# Mutating an antibody Fv against ribosomal protein bL28

The target was large ribosomal subunit protein bL28 from Orientia tsutsugamushi: MSRVCELTGVSVQSGHNVSHSQRKTKRKFLPNLQNVSLFSDSLKKAFKFKVVARAIRTLDKVGGLDCYLLSASDKILSKFAIEVKKIIKNNGSKSS

The starting Fv, numbered sequentially along each chain, was: VH: EVQLVESGGGLVQPGGSLRLSCAASGFDVYYNRIHWVRQAPGKGLEWVASIHLFYDDTYYADSVKGRFTISADTSKNTAYLQMNSLRAEDTAVYYCARQGVYGELAYWGQGTLVTVSS VL: DIQMTQSPSSLSASVGDRVTITCRASQSIDDLLAWYQQKPGKAPKLLIYSATGLQSGVPSRFSGSRSGTDFTLTISSLQPEDFATYYCQQYGAYPDTFGQGTKVEIK

Predicted complex (target, then binder):
Amino acid sequence: MSRVCELTGVSVQSGHNVSHSQRKTKRKFLPNLQNVSLFSDSLKKAFKFKVVARAIRTLDKVGGLDCYLLSASDKILSKFAIEVKKIIKNNGSKSS
Amino acid sequence: EVQLVESGGGLVQPGGSLRLSCAASGFDVYYNRIHWVRQAPGKGLEWVASIHLFYDDTYYADSVKGRFTISADTSKNTAYLQMNSLRAEDTAVYYCARQGVYGELAYWGQGTLVTVSS
Amino acid sequence: DIQMTQSPSSLSASVGDRVTITCRASQSIDDLLAWYQQKPGKAPKLLIYSATGLQSGVPSRFSGSRSGTDFTLTISSLQPEDFATYYCQQYGAYPDTFGQGTKVEIK
Repeated sequence: MSRVCELTGVSVQSGHNVSHSQRKTKRKFLPNLQNVSLFSDSLKKAFKFKVVARAIRTLDKVGGLDCYLLSASDKILSKFAIEVKKIIKNNGSKSS
Repeated sequence: EVQLVESGGGLVQPGGSLRLSCAASGFDVYYNRIHWVRQAPGKGLEWVASIHLFYDDTYYADSVKGRFTISADTSKNTAYLQMNSLRAEDTAVYYCARQGVYGELAYWGQGTLVTVSS
Repeated sequence: DIQMTQSPSSLSASVGDRVTITCRASQSIDDLLAWYQQKPGKAPKLLIYSATGLQSGVPSRFSGSRSGTDFTLTISSLQPEDFATYYCQQYGAYPDTFGQGTKVEIK
């Protein structure tokens, strides 16, 4: 059964691919999903997501959950991530 | 590599002013919340202020509200703490820190000492 | 404001001991709590985020747990480099607040 990262859409699989290869491959591990509480600065509230470790590094680089969600395509986000994005957008549109 | 370097600490008389700087590298201060946290000699940690330029918000501890102003300059990738009407109880090492993705204080500078004494 | 009551204020322990430090929040903060280690003359270092998440590069002998508004940092087998002061910090509401600190000393 594959599981999908809520923020990147990446599938996570368990596999035995190494047992069939006679040559070294660059791929060592399939990433696992982690349950994490990611902080929304604009809402001062955390939301729980299942994500791959790569997503955490991406969030750190782009400045956190809000900035990531506002720039990400809805096509790669989970339904929950899309709902959080909407909450963040509504909060920002109230300012001014 | 994320780095934060504080500067501007020193000796100042009560009622005086001082501006601290927090030079950042490895990230944009525009997109990342910066905090100031202080520690009086031999005492615990006290949160002071935070700023997020993208959201255009600032927050202050009650102990400094009205006297301290946090700001940042994206062209220099630097945050500041303007401290006015200084008191003896403001004597502390002042740290700047960058908020991480979990809301925690993930990255810290080395601190700069502010001494308020006559 | 949310008060963080940290205990004990100090403790003495030997290398290899199991050490437990607690923080209690005066109000619900969900899991929005971090633990920091500080050695003399140095900045605090993040150990635990979100009450239970182990920061990258932090040894697995450190762990965090939560029961309601009670939070615990555990060092399963104390090492020489673990003698330091430890702080909890809530970040669920402004102003962010720290516990008073726990100094872990060599016995």

All structures and outcomes here are computed predictions, untested by experiment.

## Light-chain Asp96Tyr

Light-chain Asp96, in CDR-L3, formed a salt bridge with target Lys44. With tyrosine there, the variant was predicted to bind more tightly than the starting design and became the reference, the design on which further mutations were built.

The tyrosine only grazed target Phe39, but Lys44 found new partners, pairing with heavy-chain Asp57 and resting against heavy-chain Tyr59. This rearrangement may explain the gain, although it brought Lys44 near the positive heavy-chain Arg33 and cost other light-chain contacts with Phe39 and Lys44.

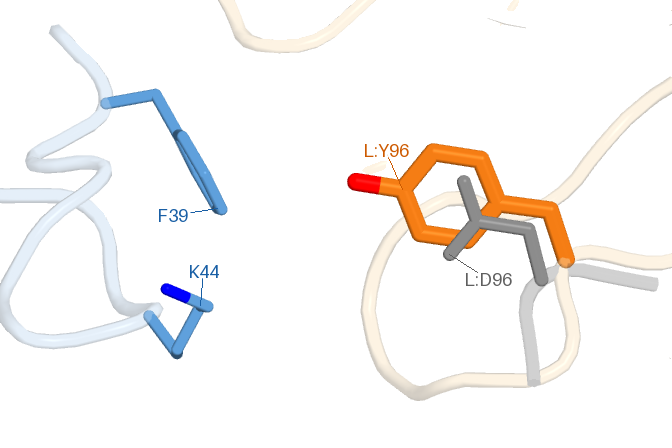
Light-chain Asp96Tyr, with the old side chain gray, the new one orange, and target Phe39 and Lys44 blue. The close-ups each come from a single predicted structure, whose polar contacts are dashed; only those that persist from model to model count as bonds in the text.

## Heavy-chain Tyr102Phe

In CDR-H3, heavy-chain Tyr102 lay against target Val36, Leu38 and Ile56. Removing its hydroxyl left predicted affinity essentially unchanged, and the reference was kept. Phenylalanine covered the same hydrophobic patch, suggesting that the ring did the work.

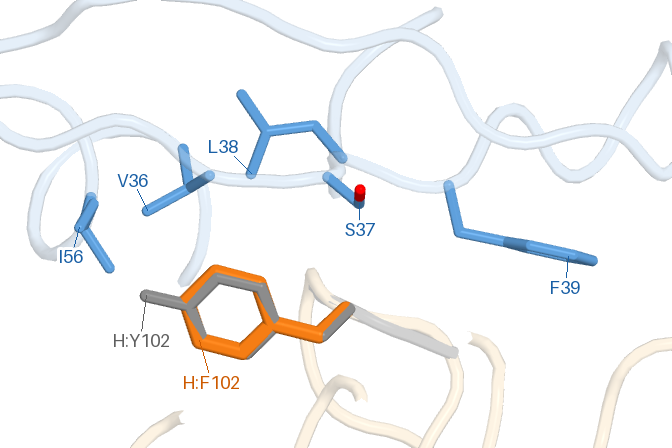
Heavy-chain Tyr102Phe beside target Val36, Leu38 and Ile56.

## Heavy-chain Gly103Glu

Heavy-chain Gly103, also in CDR-H3, made marginal contact with target Phe39. Glutamate was predicted to be very harmful. No reliable bound structure emerged, so contacts could not explain the loss. The loop may need glycine's flexibility or lack room for a charged side chain.

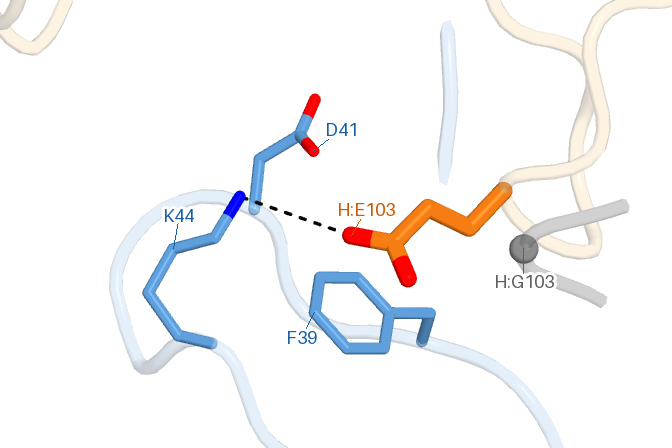
Heavy-chain Gly103Glu with target Phe39, Asp41 and Lys44.

## Heavy-chain Tyr59Val and Tyr102Lys

This variant replaced two heavy-chain rings: Tyr59 in CDR-H2, which leaned on target Lys44, and Tyr102 on the hydrophobic patch. Predicted affinity decreased.

Val59 scarcely reached Lys44. Lys102 still touched target Val36 and Ile56, but both it and heavy-chain Val101 lost Leu38. New contacts, including a salt bridge from light-chain Asp30 to target Lys48, apparently could not offset the poorer packing. Neither mutation was tested alone.

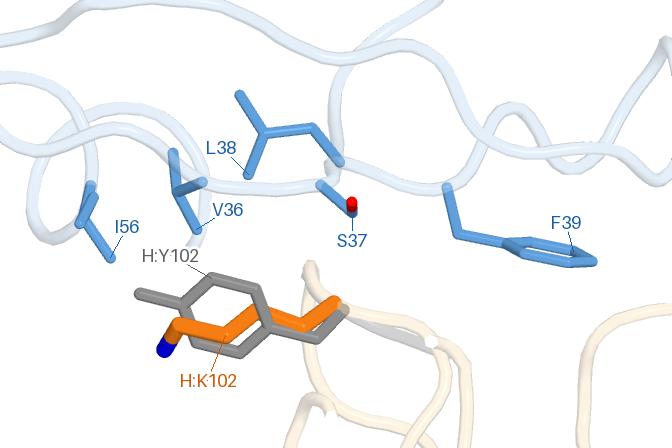
Heavy-chain Tyr102Lys with target Val36, Leu38 and Ile56.

## Heavy-chain Arg98Tyr

Heavy-chain Arg98, at the base of CDR-H3, formed a salt bridge with target Asp60. The tyrosine variant was predicted to bind much more weakly.

Tyrosine hydrogen-bonded to Asp60 but could not balance its charge, a likely cause of the drop. Other heavy-chain contacts also disappeared: Tyr107's hydrogen bond to Asp60, and the packing of Tyr31 and Val101 against target Cys67 and Leu38, respectively.

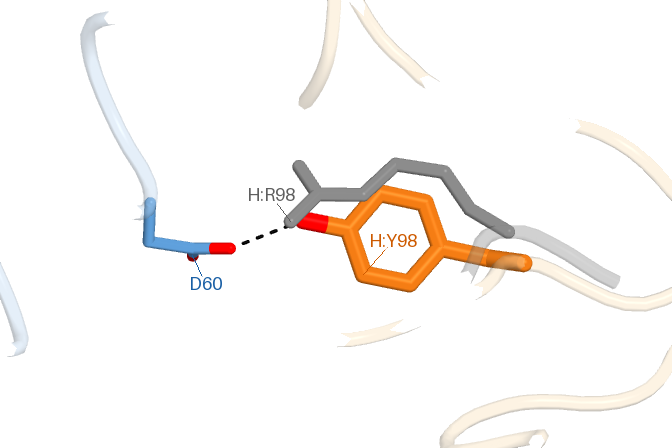
Heavy-chain Arg98Tyr beside target Asp60.

## Heavy-chain Gln99Arg

Heavy-chain Gln99 in CDR-H3 hydrogen-bonded to target Asp41. Arginine lowered predicted affinity. It formed a salt bridge with Asp41, so the contacts alone did not explain the result. Heavy-chain Arg33 already paired with that aspartate, and a second bulky cation may have cost more to bury than it returned.

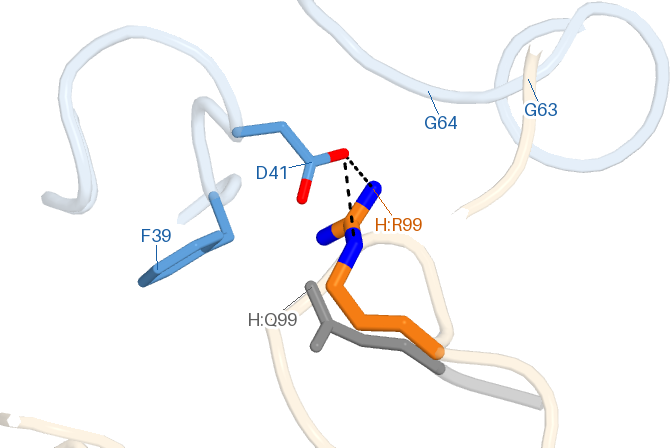
Heavy-chain Gln99Arg near target Phe39 and Asp41.

## Heavy-chain Tyr102Asp and light-chain Tyr96Met

Heavy-chain Tyr102 covered the hydrophobic patch, while light-chain Tyr96 brushed target Phe39. Replacing both decreased predicted affinity sharply, and the complex could not be modelled with confidence. A carboxylate facing nonpolar side chains is a plausible cause, though the methionine may have contributed.

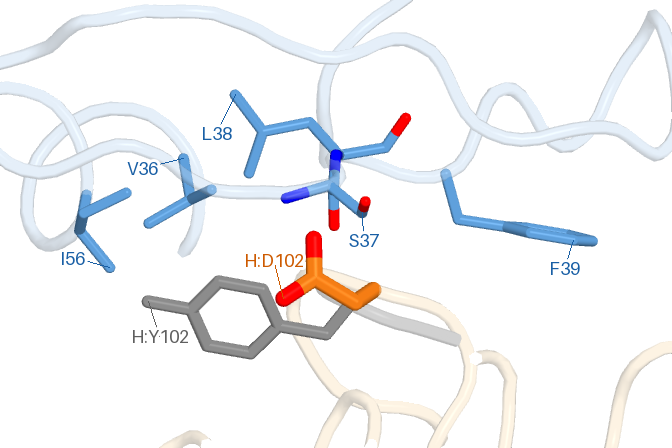
Heavy-chain Tyr102Asp, overlaid on the reference pose, with target Val36, Leu38 and Ile56.

## Heavy-chain Arg33Lys and light-chain Asp30Gly

Heavy-chain Arg33, in CDR-H1, paired with target Asp41 close to Lys44; light-chain Asp30, in CDR-L1, just reached target Lys48. Together, the mutations were predicted to be harmful.

Lysine preserved the salt bridge, and heavy-chain Tyr59 gained a hydrogen bond to Lys44. Glycine made no lasting contact, however, and neighboring light-chain Asp31 lost its hydrogen bond to target Ser37. A looser CDR-L1 could be responsible, but the two effects were not separated.

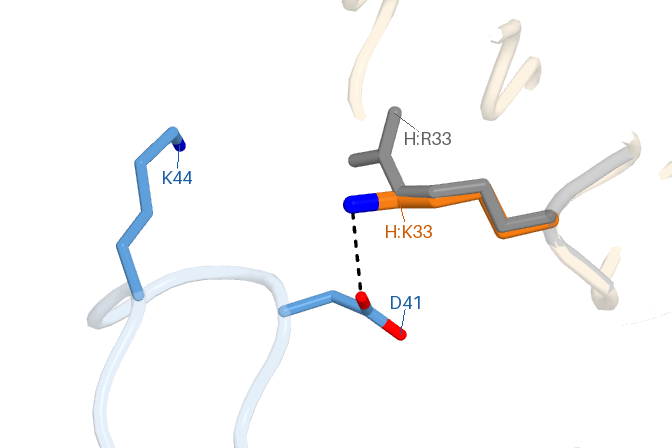
Heavy-chain Arg33Lys with target Asp41 and Lys44.

## Heavy-chain Tyr55Ile and Val101Ala

Heavy-chain Tyr55 in CDR-H2 touched target Asp41, Ser42 and Asp66, hydrogen-bonding to the last. Heavy-chain Val101 in CDR-H3 nestled against target Leu38, Leu59 and Asp60 and shared a backbone hydrogen bond with Phe39.

Predicted binding was far weaker for this variant, and its placement on the target was uncertain. Shrinking both side chains probably removed useful packing, in unknown shares.

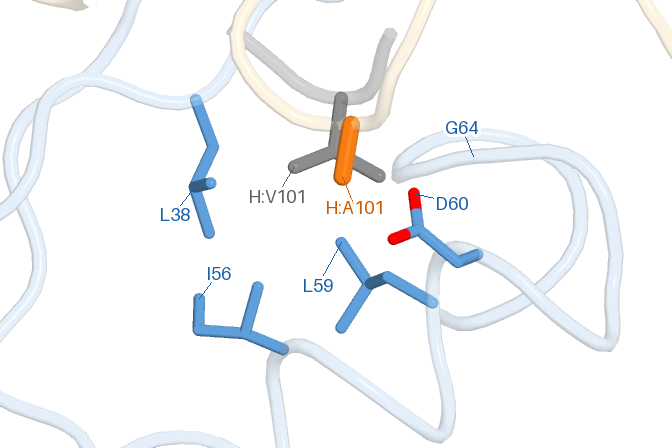
Heavy-chain Val101Ala with target Leu38, Leu59 and Asp60.

## Heavy-chain Tyr55Trp

Here heavy-chain Tyr55, the partner of target Asp41, Ser42 and Asp66, was changed alone. Predicted affinity increased, and this variant became the reference.

Tryptophan retained those contacts, including the hydrogen bond to Asp66, and also reached target Ile88. Its larger ring likely buried more nonpolar surface while still offering a hydrogen-bond donor.

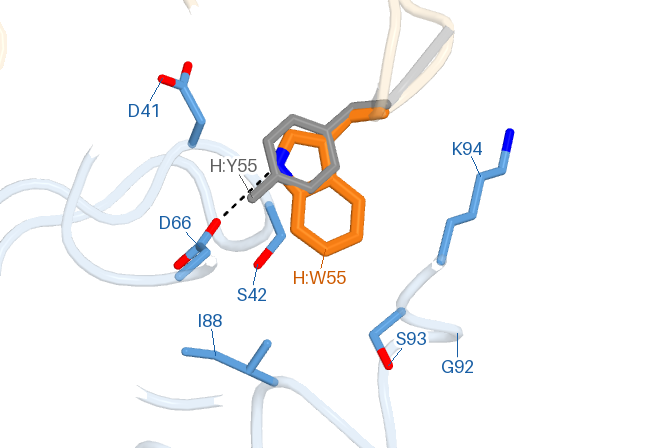
Heavy-chain Tyr55Trp with target Asp41, Ser42, Asp66 and Ile88.

## Heavy-chain Arg33Glu and Val101Arg

Heavy-chain Arg33 paired with target Asp41, and heavy-chain Val101 sat against target Leu38, Leu59 and Asp60. The double mutation was predicted to be severely harmful and yielded no dependable structure. Either change could account for this: glutamate would be expected to repel Asp41, and arginine would bring bulk and charge among the leucines.

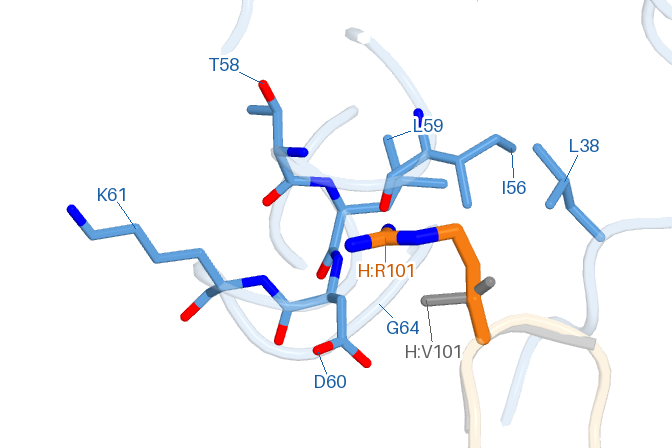
Heavy-chain Val101Arg, overlaid on the reference pose, with target Leu38, Leu59 and Asp60.

## Heavy-chain Asp57His and light-chain Tyr91Leu

Heavy-chain Asp57 in CDR-H2 held a salt bridge to target Lys44, while light-chain Tyr91 in CDR-L3 skimmed target Phe39. The variant was predicted to bind more tightly, and both mutations entered the reference.

Neither new side chain made much contact, and the salt bridge was gone. Elsewhere, heavy-chain Phe54, Trp55 and Gln99 gained packing against target Leu70, Gly92 and Phe39, respectively, although Trp55 lost target Asp41 and heavy-chain Tyr102 lost target Ile56. The benefit therefore seemed indirect, a resettling of the interface that could not be assigned to either mutation.

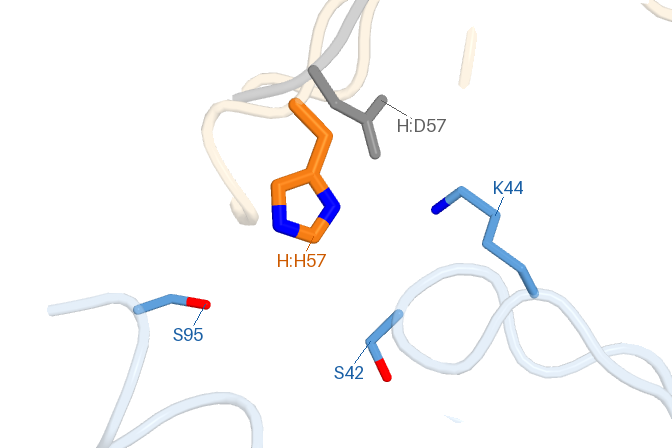
Heavy-chain Asp57His near target Ser42 and Lys44.

## Heavy-chain Tyr107Pro

Heavy-chain Tyr107, at the end of CDR-H3, rested against target Asp60 and hydrogen-bonded to it. Proline weakened predicted binding. It made no persistent target contact, probably because it lacks both tyrosine's reach and its hydroxyl.

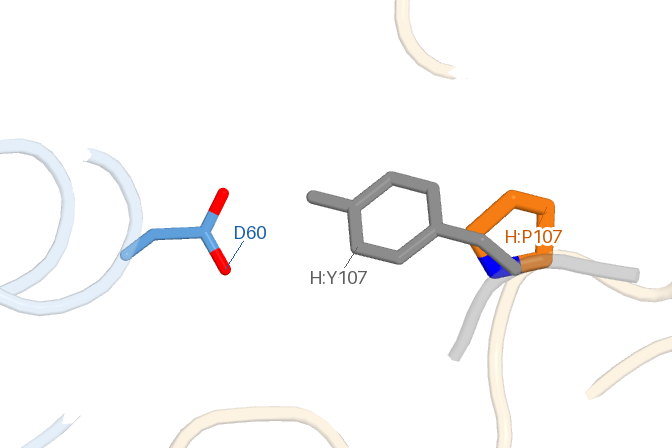
Heavy-chain Tyr107Pro beside target Asp60.

## Heavy-chain Trp55Met

Heavy-chain Trp55 now spanned target Ser42, Asp66, Leu70, Ile88 and Gly92. With methionine, predicted affinity fell steeply. Only Ser42 and Asp66 remained in contact with it, and the hydrogen bond vanished. Nearby residues picked up some packing, apparently too little to replace the broad ring and its donor.

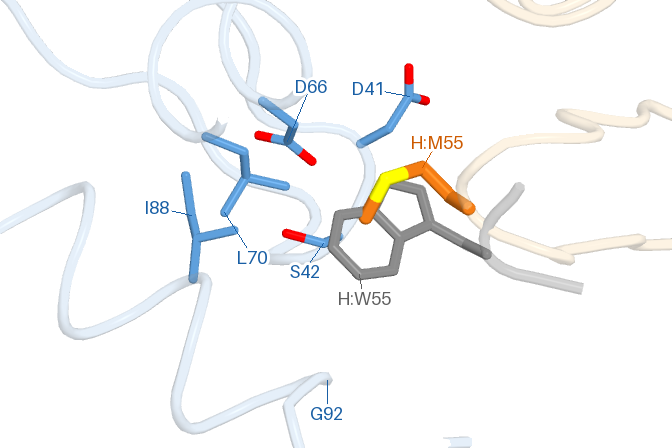
Heavy-chain Trp55Met with target Ser42, Asp66, Leu70, Ile88 and Gly92.

## Heavy-chain His52Gln

Heavy-chain His52 in CDR-H2 lay against target Asp41. Glutamine was predicted to be harmless but brought no gain, so the reference stood. It hardly touched Asp41, suggesting that this contact contributed little.

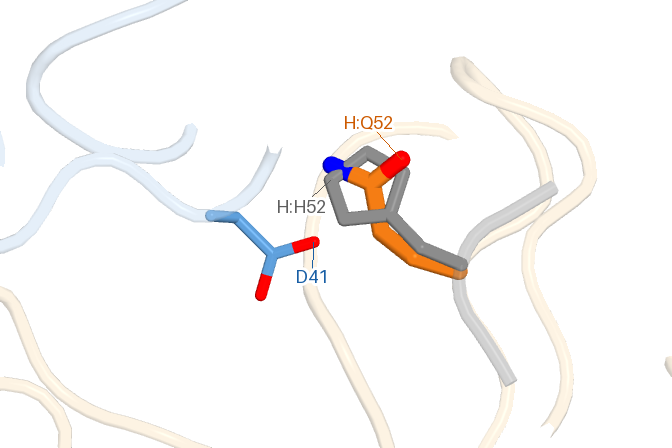
Heavy-chain His52Gln beside target Asp41.

## The final design

The best design carried heavy-chain Tyr55Trp and Asp57His with light-chain Tyr91Leu and Asp96Tyr. Its interface was modelled confidently, and it was predicted to bind much more tightly than the starting Fv.

Its sequence was: VH: EVQLVESGGGLVQPGGSLRLSCAASGFDVYYNRIHWVRQAPGKGLEWVASIHLFWDHTYYADSVKGRFTISADTSKNTAYLQMNSLRAEDTAVYYCARQGVYGELAYWGQGTLVTVSS VL: DIQMTQSPSSLSASVGDRVTITCRASQSIDDLLAWYQQKPGKAPKLLIYSATGLQSGVPSRFSGSRSGTDFTLTISSLQPEDFATYYCQQLGAYPYTFGQGTKVEIK

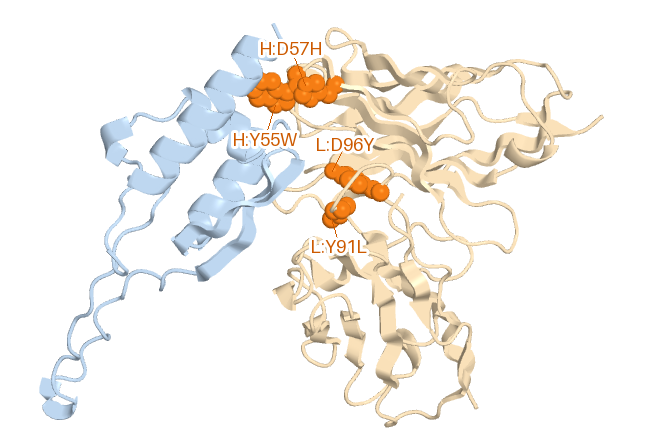
The final complex, with the target pale blue, the binder pale orange and the mutated side chains as orange spheres.

## What this target wants from a binder

The predictions favored an interface carried mainly by the heavy chain. The clearest heavy-chain preferences were a large aromatic donor at 55, reaching target Asp66 and Ile88; arginine at 98 and tyrosine at 107 for target Asp60; and neutral glutamine at 99 for target Asp41. Either tyrosine or phenylalanine at 102 suited the hydrophobic patch.

Paired mutations suggested, less firmly, keeping a cation at heavy-chain 33 and a compact hydrophobic residue at 101. Salt bridges to target Lys44 appeared expendable.

The predictions argued against glutamate at heavy-chain 103, an extra cation beside target Asp41, losing the ring at heavy-chain 55 and, more tentatively, placing charges against target Val36, Leu38 and Leu59.